User: What is the target, and where is the site?

Model: It is the ribosomal processing cysteine protease Prp from a Clostridiales bacterium, possibly just one domain of it. The site spans helical surface, a loop and an adjoining strand.

User: Here is the target: MIRVFVQYGQDGLIREFAVKGHAGHGEAGRDIVCAAVSAVAQTAVIGLTDVVGICPKMVQKDGLLHCILPDGMSEREQAMAGTVLRTMFAGLKSIKCGYPNLLSIVEREVD

And the starting nanobody: QVQLVESGGGLVQAGDSLRLACAASGITSDPRVMGWFRQAPGKEREYIARISWLSGITYYADSVKGRYTISRDNAKNTAYLQMNSLKPEDTANYYCAAYVLEYDDGVLYARMYWGQGTQVTVSS

Predicted starting complex, target first:
Amino acid sequence: MIRVFVQYGQDGLIREFAVKGHAGHGEAGRDIVCAAVSAVAQTAVIGLTDVVGICPKMVQKDGLLHCILPDGMSEREQAMAGTVLRTMFAGLKSIKCGYPNLLSIVEREVD
Amino acid sequence: QVQLVESGGGLVQAGDSLRLACAASGITSDPRVMGWFRQAPGKEREYIARISWLSGITYYADSVKGRYTISRDNAKNTAYLQMNSLKPEDTANYYCAAYVLEYDDGVLYARMYWGQGTQVTVSS
Repeated sequence: MIRVFVQYGQDGLIREFAVKGHAGHGEAGRDIVCAAVSAVAQTAVIGLTDVVGICPKMVQKDGLLHCILPDGMSEREQAMAGTVLRTMFAGLKSIKCGYPNLLSIVEREVD
Repeated sequence: QVQLVESGGGLVQAGDSLRLACAASGITSDPRVMGWFRQAPGKEREYIARISWLSGITYYADSVKGRYTISRDNAKNTAYLQMNSLKPEDTANYYCAAYVLEYDDGVLYARMYWGQGTQVTVSS
């Protein structure tokens, strides 16, 4: 099971996300889903750094991608980062619709 | 070991130009973003300019937009800041920063590196 975590900030912006785990071993379609999720999430990080030009905290290893937006973004950067991450999240939800047993998505609001 | 070496600071007159350079060495991969901050005495550090390394997309703070230009030389891992029409308000320590993705024991981390800073003083 791939687990997607999303944390929102007080402004409604996705402030943090993580993608954990693997879809499973040895089954056709599970490797494709892992690759699709990885591509969508990694492309979002590239969008943040190379298109928006911000510097998120990031760790990537086998079975984990974790990304936290930086403090002190301008209004323009917040809008652009928000678009990148909402696009990422829409893509992950679309993958989940096709493979509901391979992804779980958890969203967390500010308390 | 990653090092950022700044050069080009100094004392100039209002209206003058100055060019800062920041060379990154000891990195295992190209930076993803390089940029410049400044800090005047008693003020918070201000992110004034940055450049995305692959795309070349730039950002400028309103306080310097139109007067400062950031550029890069990818082959040398060096960022440049051309500062034109300098004002006494531009007096500050200028810090280079580089955002780099690095492997450490099979784990990819994002790391931010800072230069030591170079003083720019603009007299009226």

How do they meet?

Model: With each chain numbered sequentially, not by an antibody scheme, the binder's CDR1 and CDR2 sit around target T49, D50, V51 and G53. CDR3 covers target C55 and P56 and runs along the strand from M58 to K61. All structures and outcomes here are computed predictions, plausible but unverified by measurement. Each mutant is made from, and compared with, the best design so far, called the working design.

User: Would A110S in CDR3 be worth keeping?

Model: Yes, predicted binding improves, and it joins the working design. Serine retains alanine's backbone pairing with target M58, packs against K57 and adds hydrogen bonds to the P56 and M58 backbone. A small hydroxyl plausibly suits this exposed strand edge.

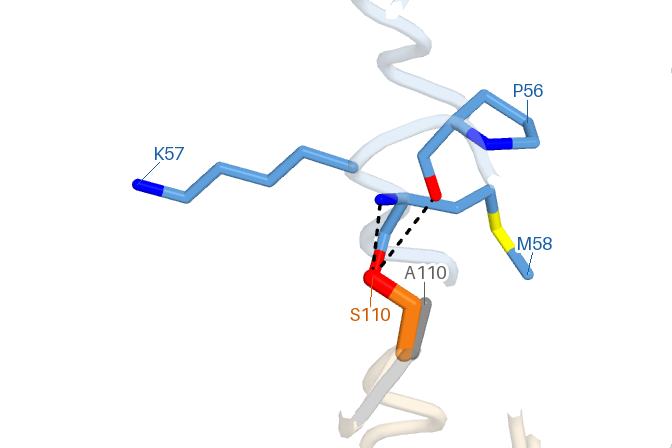
A110S beside target P56, K57 and M58, with the old side chain gray, the new one orange and target residues blue. These views use one predicted model apiece and draw its polar contacts as dashes; the text follows the consensus of the predictions, so the two can differ.

User: Would R50Y/Y59D in CDR2 disrupt binding?

Model: Yes, severely: the prediction finds no reliable pose. Binder R50 hydrogen-bonds to the target's G53 backbone and forms a salt bridge with E77, which binder Y59 only grazes. Removing a positive charge and adding a negative one near that glutamate probably hurts.

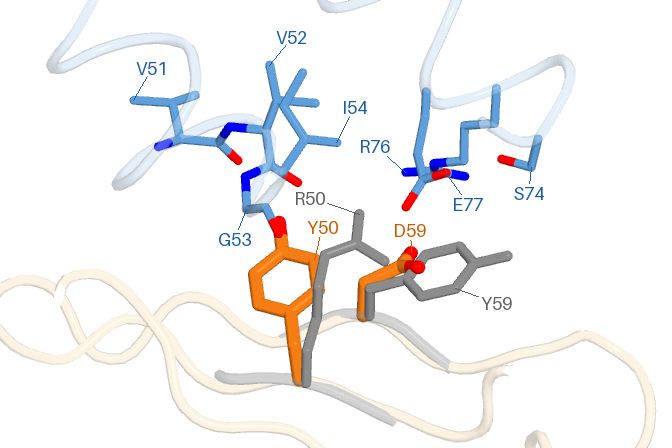
R50Y/Y59D laid onto the earlier pose, near target G53 and E77.

User: Is L54R/L101F a gain, a loss or neutral?

Model: A predicted gain, so both carry forward. In CDR3, F101 keeps leucine's contact with target M58 and also reaches V45, while binder S110 loses touch with target K57. In CDR2, R54 only brushes target D50, as leucine does. Either substitution could be responsible.

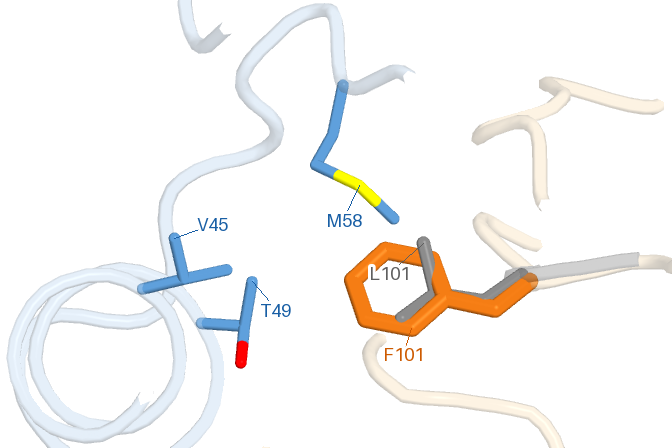
L101F with target V45, T49 and M58.

User: Is R50M/I57V worth adopting?

Model: No, predicted binding declines. Methionine cannot make arginine's salt bridge to target E77 or its hydrogen bond to G53, and the shorter valine hardly reaches target V51. Binder Y59 picks up contacts with target V51, V52 and R76, apparently too little to compensate.

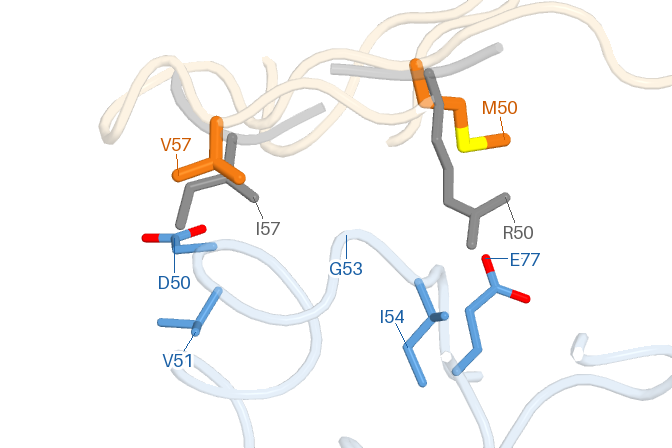
R50M/I57V near target V51, G53 and E77.

User: Would Y99E/Y109R in CDR3 upset binding?

Model: Yes, drastically, leaving no dependable modelled pose. Binder Y99 rests on target T49, C55 and P56 and hydrogen-bonds to the P56 backbone, while Y109 lies against target V59. Both rings give way to charges on largely nonpolar surface, and either could be at fault.

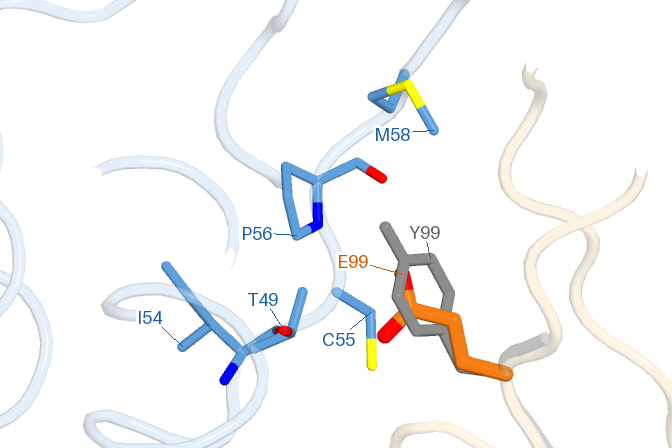
Y99E laid onto the earlier pose, near target T49, C55 and P56.

User: How would you label S52K in CDR2?

Model: A large predicted loss. Serine hydrogen-bonds to the backbone of target T49 and D50, and lysine keeps only the D50 bond. Binder V33, S55 and I57 also lose contacts, suggesting that a long side chain pries this snug region apart.

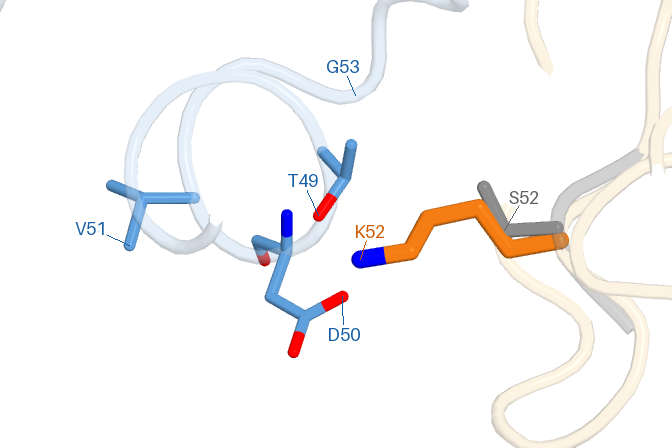
S52K near target T49, D50 and V51, with the old binder laid onto the new pose.

User: Would Y99D alone be worth keeping?

Model: No, predicted binding falls sharply, with no trustworthy pose. Aspartate is too short to replace tyrosine's cover of target T49, C55 and P56, and burying its charge is probably costly. Changing this position is enough to undo the modelled complex.

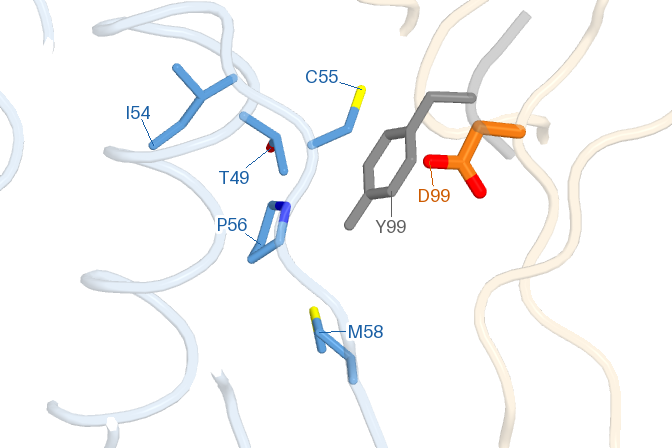
Y99D with target T49, C55 and P56.

User: Does R32K in CDR1 disrupt binding?

Model: No, predicted binding looks undisturbed, and the working design stays. Lysine preserves the salt bridge with target D50 and trades a hydrogen bond to T49 for packing. Either positive side chain seems to serve.

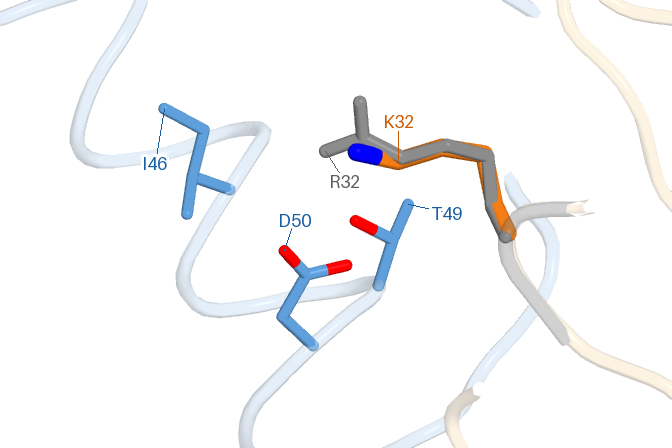
R32K beside target T49 and D50.

User: Gain, loss or neutral for R50H/Y59M?

Model: A heavy predicted loss. Histidine bonds to the backbone of target D50 and V51 in place of arginine's links to G53 and E77, and methionine moves from E77 to V51. CDR3 also loses packing on target V45 and Q60. The missing arginine is a likely cause, though it is not isolated.

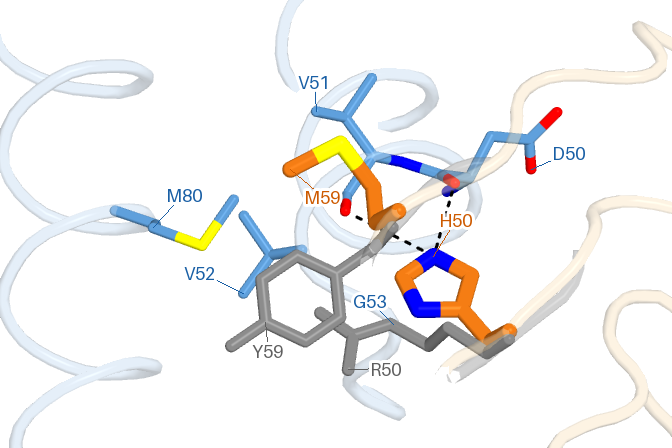
R50H/Y59M near target D50, V51 and G53, with the old binder laid onto the new pose.

User: Would S55L in CDR2 be worth adopting?

Model: Yes, predicted binding improves, and it is kept. Leucine packs against target D50 where serine hydrogen-bonds to its backbone. Binder S52 loses its bond to target T49, but R54 gains a salt bridge with D50, and Y59 bonds to the target's V51 and V52 backbone. The benefit may come from this resettling of the loop.

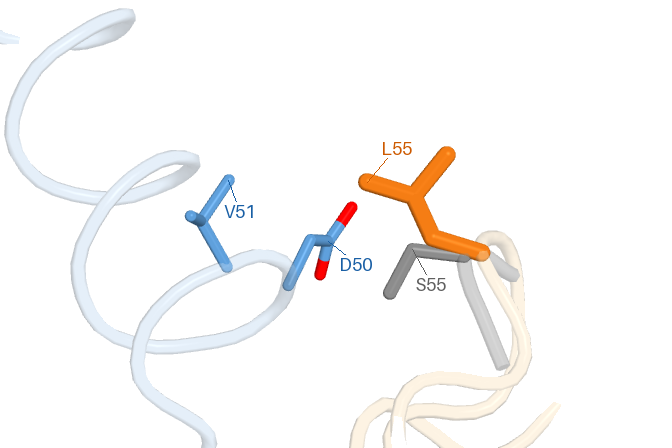
S55L beside target D50 and V51.

User: Would S52T/R111Q interfere with binding?

Model: No, it enhances predicted binding, and both join the working design. Threonine keeps serine's hydrogen bond and packing with target D50, while CDR3 position 111 makes no lasting contact either way. Binder Y59 gains target M80 but loses its V52 bond and G53 contact, and L108 slips off target Q60. These shifts do not clearly explain the gain.

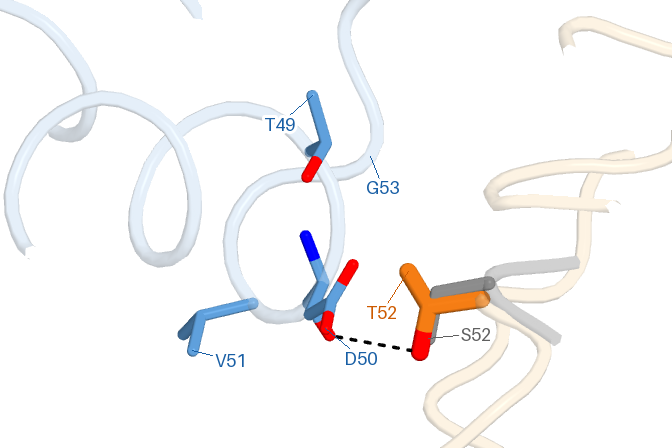
S52T with target T49, D50 and V51.

User: What label fits Y59N?

Model: Neutral, as predicted, so tyrosine stays. Asparagine gives up the bond to target V51 and the packing on V52 and M80, merely skimming E77. Those tyrosine contacts appear dispensable, which points toward R50 in the earlier paired losses.

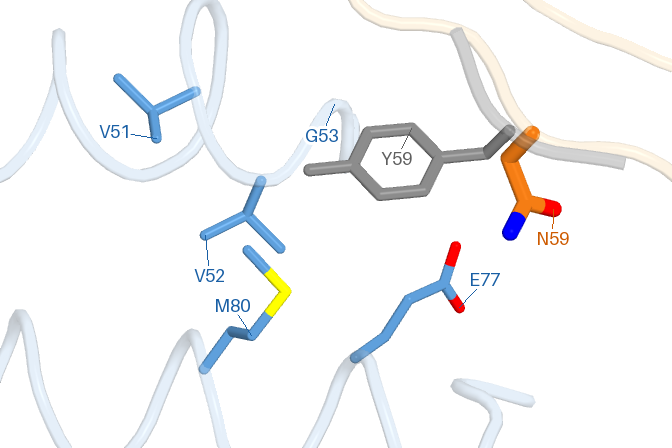
Y59N near target V51, V52, E77 and M80.

User: Is T52V/V107Y worth keeping?

Model: No, predicted binding weakens. Valine matches threonine's shape but lacks the hydroxyl that bonds to the target's D50 backbone, and binder I57 loses target V51. In CDR3, Y107 adds packing on target V59 and a hydrogen bond to K61. The lost hydroxyl is the likelier cause, but the pair cannot be separated.

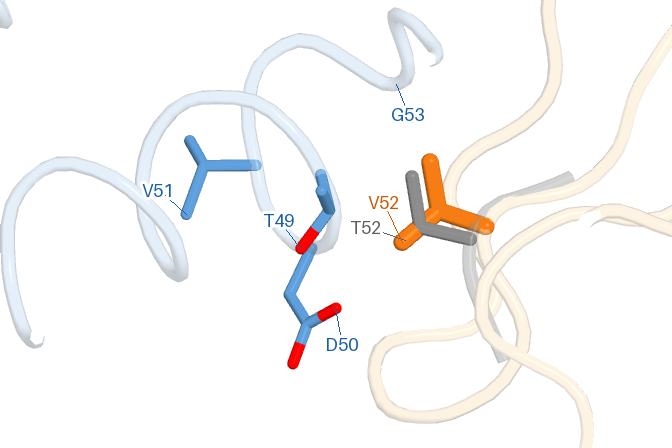
T52V with target T49, D50 and V51.

User: Would G106K in CDR3 disturb binding?

Model: No, predicted binding holds steady, and glycine stays. Both residues only graze target Q60 and K61, so the lysine probably points into solvent.

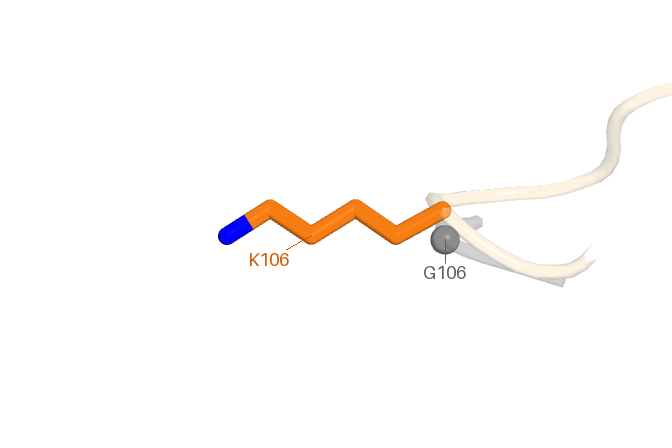
G106K, with no target residue close enough to draw.

User: How would you class D104E/L108R in CDR3?

Model: Neutral in the prediction, and it is not adopted. Position 104 has no persistent contact with either acid. R108 loses leucine's packing on target M58 but retains the backbone hydrogen bond with Q60, which may matter more than the side chain.

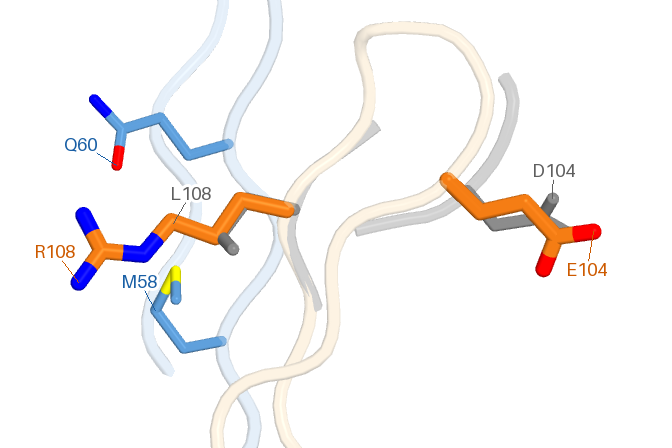
D104E/L108R with target M58 and Q60.

User: Is S29Y/D30P in CDR1 worth taking?

Model: Not especially; predicted binding barely changes, so it is left out. Neither position holds on to the target before or after. Binder F101 loses target V45 at no evident cost.

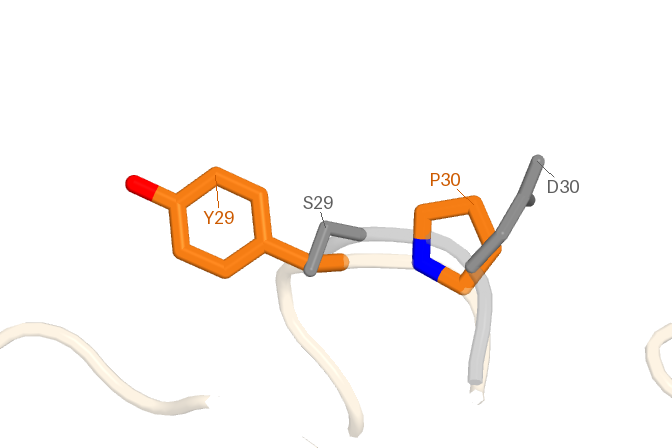
S29Y/D30P, with no target residue near enough to show.

User: Would the reversion F101L disrupt binding?

Model: No, predicted binding is about the same, and F101 stays. Leucine keeps target M58 and gives up V45, while binder L108 regains target Q60. The ring looks optional here, so R54 may have contributed to their joint gain.

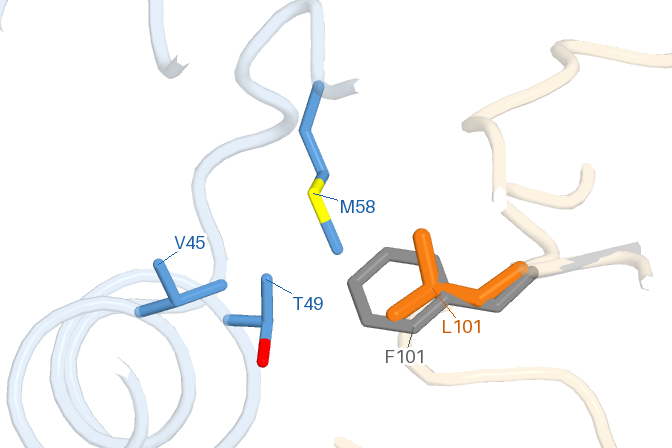
F101L with target V45, T49 and M58.

User: Is the reversion S110A a gain, a loss or neutral?

Model: Neutral by prediction, and serine stays. Alanine drops the hydroxyl's bonds to target P56 and M58 but keeps the backbone pairing and packing with M58. Serine's earlier advantage seems to depend on the surrounding design.

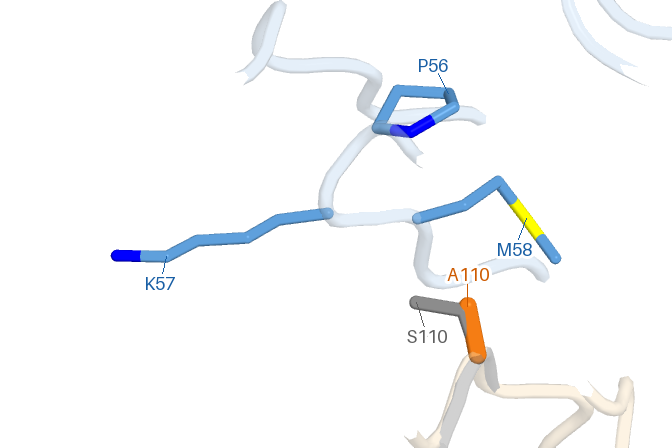
S110A beside target P56, K57 and M58.

User: Would V33I/Y59W be worth keeping?

Model: Not particularly; predicted binding hardly moves, and the working design stands. In CDR1, isoleucine still covers target G53, exchanging C55 for T49 and I54. Tryptophan makes no stable contact in place of tyrosine's with target V51, V52 and M80, again suggesting that position 59 is tolerant.

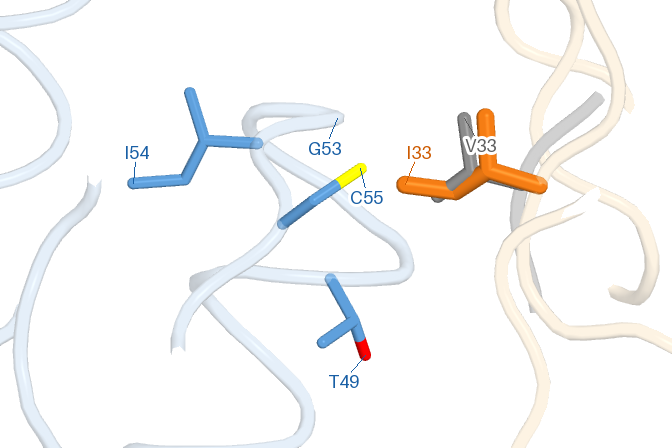
V33I with target T49, G53, I54 and C55.

User: Which design is best overall?

Model: The working design, carrying S52T/L54R/S55L/L101F/A110S/R111Q. It is predicted to bind far better than the start, with a confidently modelled interface.

Its sequence is: QVQLVESGGGLVQAGDSLRLACAASGITSDPRVMGWFRQAPGKEREYIARITWRLGITYYADSVKGRYTISRDNAKNTAYLQMNSLKPEDTANYYCAAYVFEYDDGVLYSQMYWGQGTQVTVSS

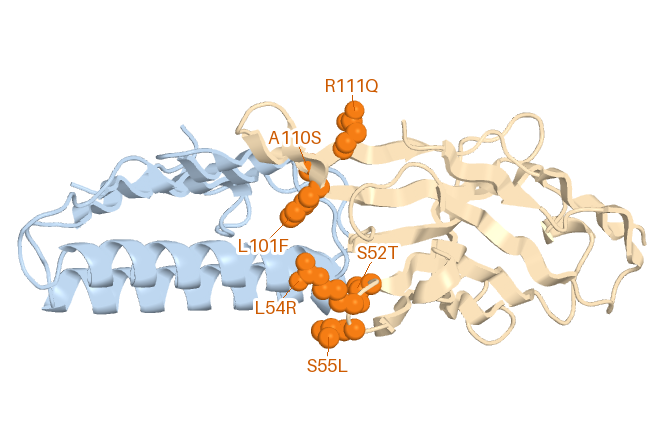
The final complex, with the target pale blue, the binder pale orange and side chains that differ from the start as orange spheres.

User: What does this target want from a binder?

Model: The predictions favor tyrosine at binder position 99, covering target T49, C55 and P56, and arginine at 50, linking the target's G53 backbone to E77, although R50 is only ever changed alongside another residue. Position 52 seems to need a small hydroxyl side chain against the target's D50 backbone. The models also favor leucine at 55, with arginine at 54 pairing with target D50.

Along the target's strand, they favor backbone pairing from binder 108 and 110 to Q60 and M58, with serine or alanine at 110 and phenylalanine or leucine at 101 against M58. Binder positions 29, 30, 59, 104 and 106 tolerate some change without predicted benefit. The predictions argue against an acid at 99, a long side chain at 52 and giving up the arginine at 50.